# Point mutations in a nanobody designed against a GIY-YIG nuclease family protein

The starting design is a 121-residue nanobody (VHH), modelled with all three complementarity-determining regions (CDRs) against a loop-rich surface of a GIY-YIG nuclease family protein from Chromatiales.

Target sequence: MRSDASYPATHISYQLHIRINKDIRIVAGALGSCNFVAGNYVYTGSARRNLAARIQRHLSDHKKLRWHIDYLLAHPAVEIVEVETSAIPECQWNKTLSGTVPCSGFGASDCRRHCGSHLKKV

Starting nanobody: QWQLVESGGGLVQAGGSLRLSCTASGFTESIKRMGWYRQTAGNEREWVAFINGFGITDYADSVEGRFTISRDNAKNTVYLQMNSLKPEDTAVYYCAAVVRPHGSYRTTTYWGQGTPVTVSS

Numbering is sequential along each chain and follows no antibody scheme. All structures are predicted, and every binding outcome is computed from their interfaces rather than measured.

In CDR1, Lys32 and Arg33 form salt bridges with target Asp61 and Glu79, respectively. In CDR2, Phe54 rests among target Asp61, Lys63, Leu65 and Ala74, while Asn52, Ile56, Asp58 and Tyr59 together cover target Lys22 and the stretch from Ala74 to Pro76. In CDR3, Arg100 and Tyr105 meet target Leu59, and the tyrosine also lies along the target strand from Val81 to Val83. Each variant adds one mutation to the parent, the best design at that point.

## K32H

Replacing Lys32 in CDR1 with histidine is predicted to be helpful. The salt bridge to target Asp61 becomes a hydrogen bond, and packing against that residue persists. Histidine has fewer rotatable bonds than lysine, so it may engage the carboxylate at a smaller cost in flexibility. K32H is carried forward.

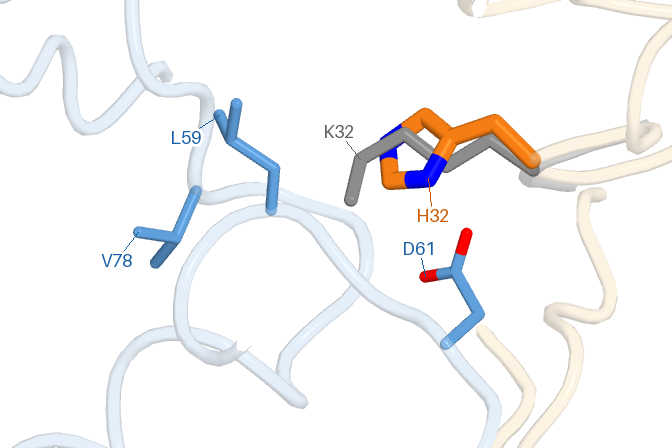
K32H, with the old side chain in gray, the new one in orange, and target Leu59, Asp61 and Val78 in blue. These views use one predicted model apiece and draw its polar contacts as dashes; the description keeps to bonds found in a majority of the models.

## F54D

With aspartate in place of Phe54 in CDR2, predicted affinity falls sharply. The parent's ring lies against target Asp61, Lys63, Leu65 and Ala74, whereas the variant cannot be placed reliably on the target. Losing a broad nonpolar surface and bringing a negative charge near target Asp61 are both plausible causes.

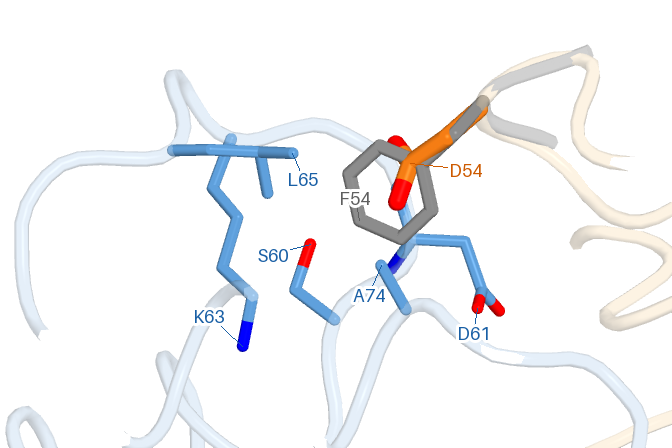
F54D superimposed on the parent's pose, with target Asp61, Lys63, Leu65 and Ala74.

## R100N

Changing Arg100 in CDR3 to asparagine gives a variant that scores far below the parent. Arginine packs against target Leu59, a helix residue, and hydrogen-bonds to its backbone. Asparagine is probably too short to do the same, although the variant yields no dependable pose in which to check.

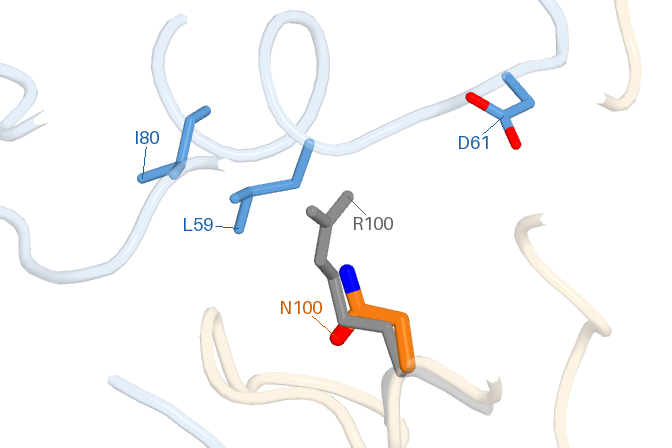
R100N beside target Leu59, Asp61 and Ile80.

## R33K

Exchanging Arg33 in CDR1 for lysine raises predicted affinity. Both side chains form a salt bridge with target Glu79 and a hydrogen bond to the backbone of target Pro76, so the contacts do not explain the gain. The compact ammonium group may simply fit better than the broad guanidinium. The parent now carries K32H and R33K.

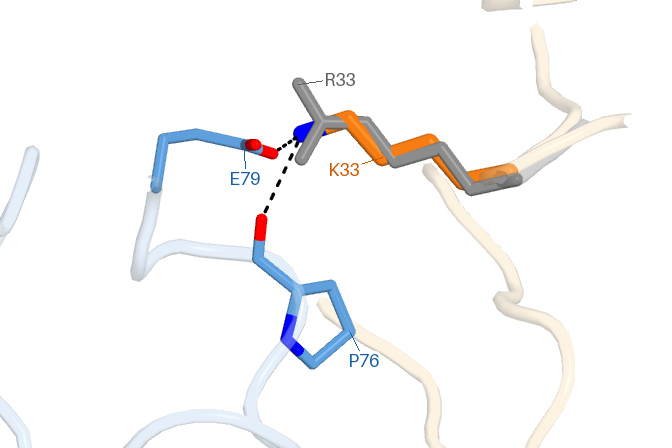
R33K with target Pro76 and Glu79.

## F54A

Trimming binder Phe54 to alanine is predicted to be very harmful. In place of the ring's extensive packing, the methyl group only grazes target Asp61 and His62, and the nanobody shifts. Binder His32, Ile56 and Asp58 lose their packing against target Asp61, Ala74 and Lys22, respectively. Framework Trp47 gains contact with target Asn21 and Ala77, and binder Asp58 hydrogen-bonds to target His75, without making up the loss. Because alanine adds no charge, the result suggests that the ring itself anchors the pose.

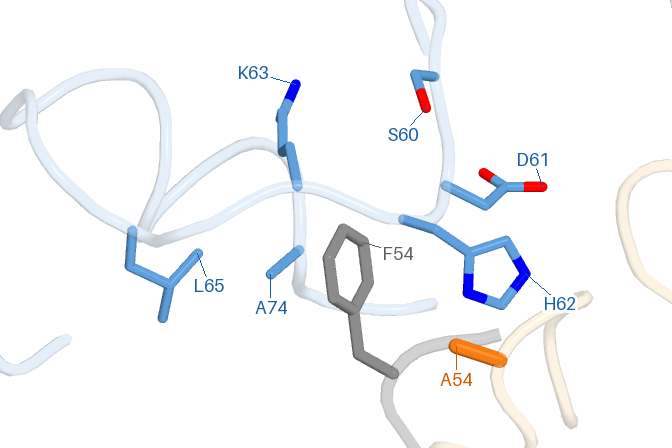
F54A among target Asp61, His62, Lys63, Leu65 and Ala74.

## N52M

The variant with methionine for Asn52 in CDR2 underperforms greatly in silico. Asparagine hydrogen-bonds to the backbone of target Ala74 and touches Pro76. Methionine spreads across target Ala74, His75 and Pro76 but cannot donate that bond. Added nonpolar bulk appears to be a poor substitute for a polar partner to the backbone.

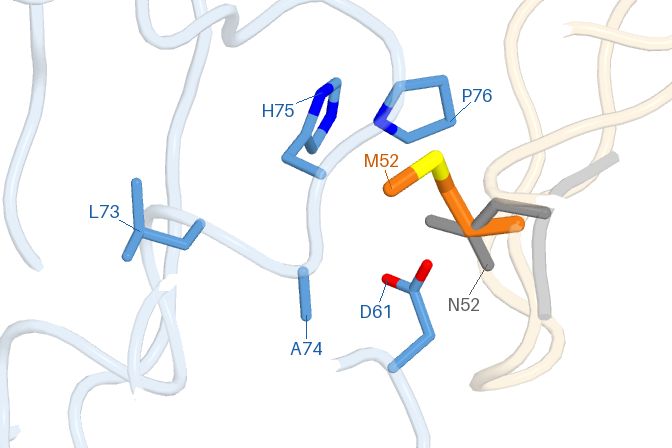
N52M next to target Leu73, Ala74, His75 and Pro76.

## H102P

Proline in place of His102 in CDR3 is predicted to be harmless, though it brings no gain and is not kept. In the parent, histidine packs against target Arg2 and Gln56 and hydrogen-bonds to Asp4 and Gln56. Proline merely brushes target Ser3 and Gln56, while binder Tyr105 gains contact with target Ile80. Either the histidine's contacts contribute little, or a stiffer loop and the new packing offset their loss.

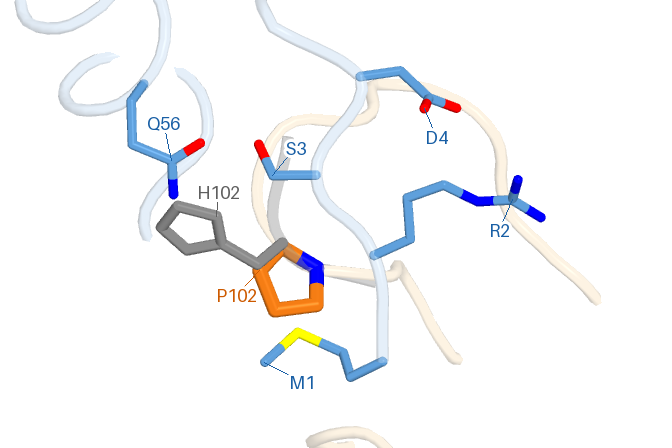
H102P with target Arg2, Ser3, Asp4 and Gln56.

## Y59G

Predicted affinity falls when Tyr59 in CDR2 becomes glycine. The hydrogen bond from this position's backbone to target Lys22 survives. Elsewhere, binder His102 loses its bond to target Gln56, while binder Asp58 gains one to target His75 and binder Tyr105 picks up target Leu59. These mixed changes offer no clear cause; the tyrosine may support the nanobody's own structure, which glycine would loosen.

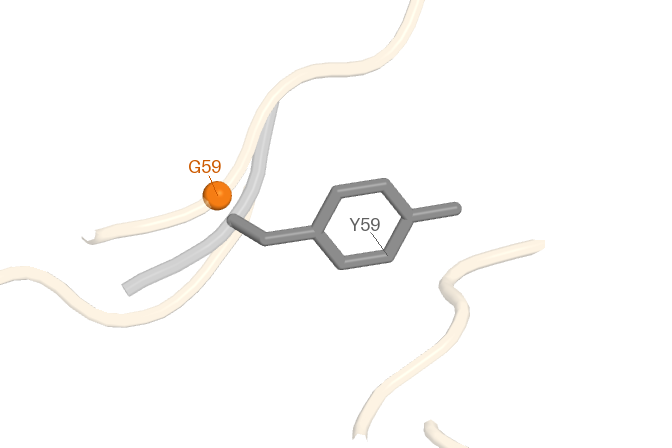
Y59G, with no target residue near enough to be drawn.

## D58F

Substituting phenylalanine for Asp58 in CDR2 is predicted to be severely harmful. Aspartate forms a salt bridge with target Lys22 and lies against His75 and Pro76, but no trustworthy arrangement emerges for the variant. The ring cannot pair with the lysine's charge as a carboxylate does, and it may also crowd the site.

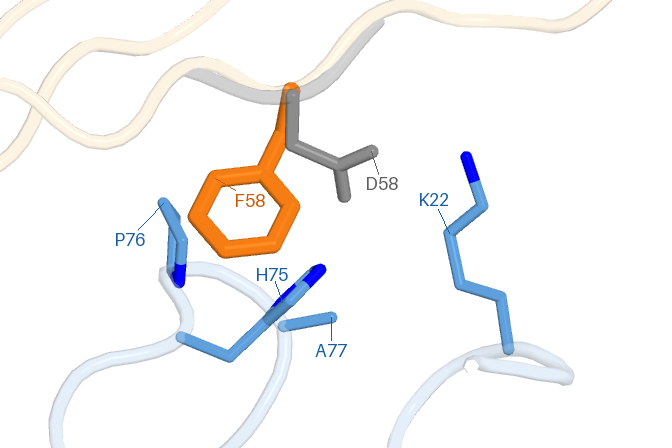
D58F overlaid on the parent's pose, with target Lys22, His75, Pro76 and Ala77.

## E29T

With threonine for Glu29 in CDR1, the variant scores about level with the parent, which is retained. Glutamate makes only glancing contact with target Arg2, and threonine has no consistent partner. This position seems peripheral to the interface.

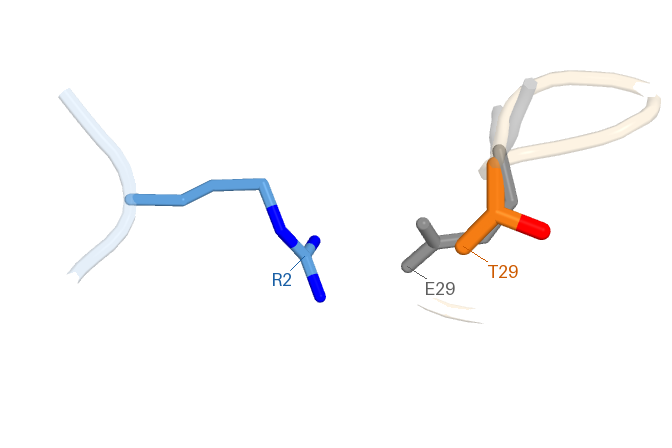
E29T near target Arg2.

## I31Y

Enlarging Ile31 in CDR1 to tyrosine lowers predicted affinity. Neither residue engages the target much: isoleucine skims Asp61 and tyrosine skims His62. Binder Ser30 and Tyr105 gain packing against target His62 and Leu59, respectively, but binder Asp58 loses its packing against target His75 and binder His102 its bond to target Gln56. The effect may be indirect, with the larger ring disturbing the neighbouring loops.

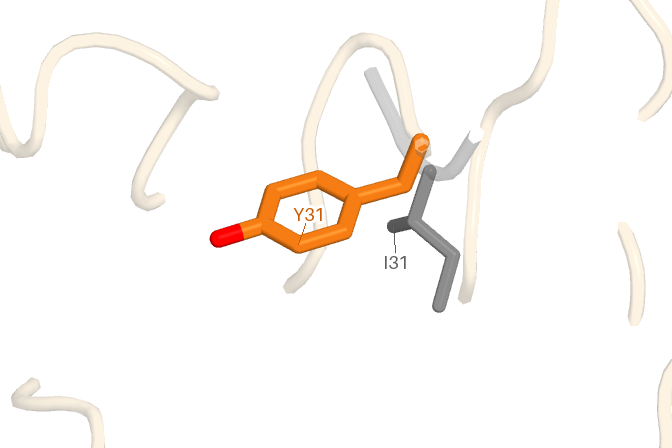
I31Y, with no target residue within drawing distance.

## D58I

Isoleucine in place of binder Asp58 scores below the parent. It still packs against target Lys22 and Pro76 and trades His75 for Ala77, but the salt bridge from position 58 is gone. The nanobody's own Asp61 now pairs with target Lys22. That substitute pairing and the smaller side chain may explain why the penalty is milder than with phenylalanine.

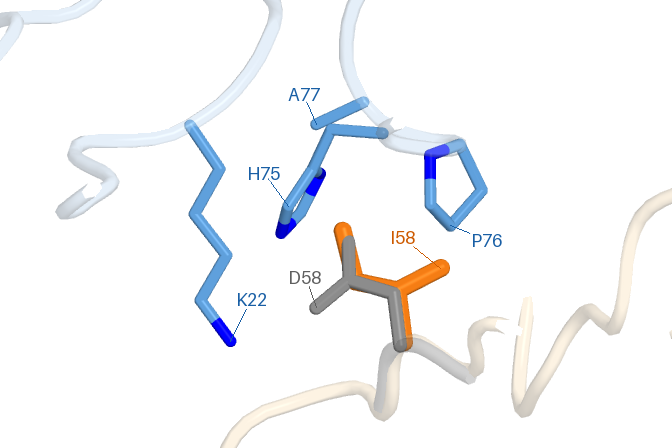
D58I beside target Lys22, His75, Pro76 and Ala77.

## F54D with K32H and R33K

Aspartate at binder position 54, now on the parent that includes Lys33, again underperforms by a wide margin in silico. The ring that covers target Leu65 and its neighbours is removed, and no reliable pose results. Lys33 evidently does not compensate.

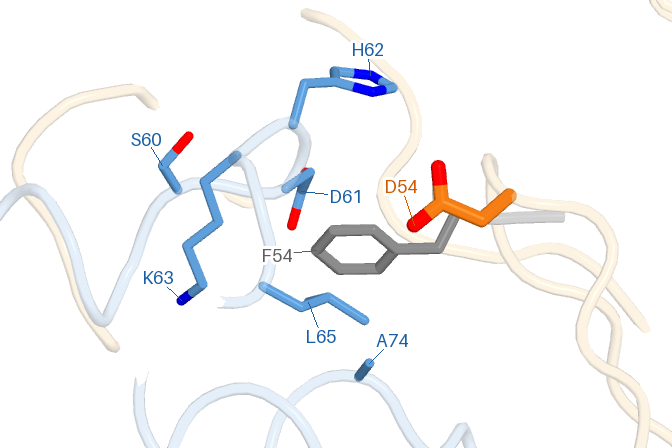
F54D with target Asp61, His62, Lys63, Leu65 and Ala74.

## G103A

When Gly103 in CDR3 becomes alanine, predicted affinity falls steeply. The residue's backbone still hydrogen-bonds to target Gln56, but neighbouring His102 no longer does. That loss alone is an unlikely explanation, since H102P gives up the same bond without penalty. More plausibly, the loop needs a backbone conformation or a close approach that a methyl group hinders.

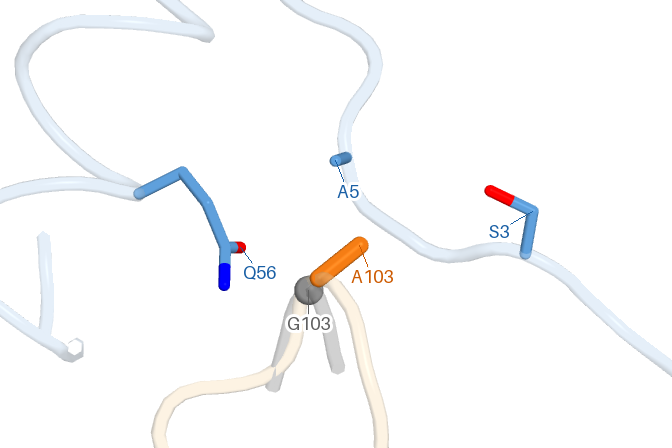
G103A near target Ser3, Ala5 and Gln56.

## N52S

The variant with serine for binder Asn52 outperforms the parent in silico. Serine preserves both the hydrogen bond to the backbone of target Ala74 and the contact with Pro76. Binder Lys33 and Phe50 now also pack against that proline, although binder Asp58 no longer does, and binder Ser30 gains a hydrogen bond to target His62. Together with N52M, this suggests that a small polar residue satisfies the backbone while letting its neighbours close in. N52S is kept.

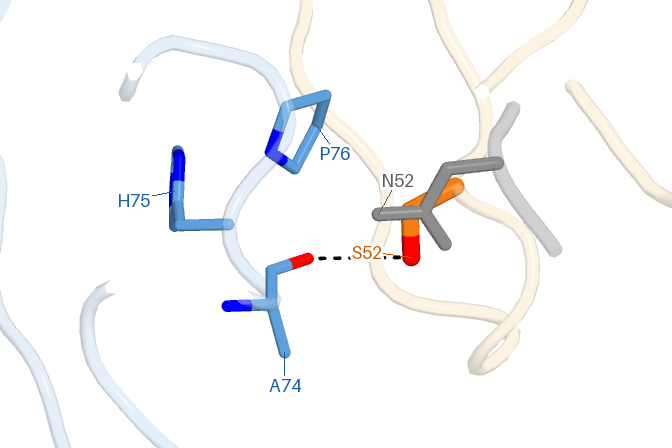
N52S with target Ala74, His75 and Pro76.

## K32H, R33K and N52S together

The best design overall combines these three mutations. It scores far above the starting design, and its interface is predicted with confidence.

Final nanobody: QWQLVESGGGLVQAGGSLRLSCTASGFTESIHKMGWYRQTAGNEREWVAFISGFGITDYADSVEGRFTISRDNAKNTVYLQMNSLKPEDTAVYYCAAVVRPHGSYRTTTYWGQGTPVTVSS

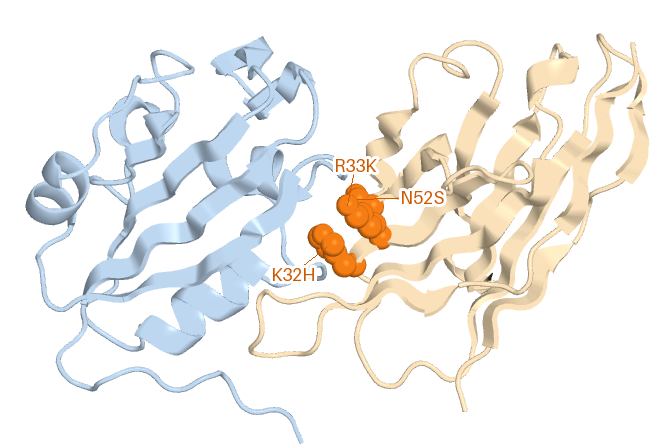
The whole final complex, with the target in pale blue, the nanobody in pale orange, and the side chains changed by K32H, R33K and N52S as orange spheres.

## What the target wants from a binder

The predictions favor an interface carried by binder Phe54, Asp58 and Arg100. These supply an aromatic ring for the patch around target Leu65 and Ala74, a carboxylate for target Lys22, and a long hydrogen-bond donor for the backbone of target Leu59. Around them, the preferred side chains are polar and not bulky: histidine at 32 for target Asp61, lysine at 33 for target Glu79, and serine at 52 for the backbone of target Ala74.

The models also favor keeping binder Gly103 and, less strongly, Ile31 and Tyr59, probably for the shape they give the loops. Positions 29 and 102 each tolerate the one substitution tried. The main changes to avoid are removing the ring at 54, shortening Arg100, placing hydrophobic bulk at 52 or 58, and adding a side chain at 103.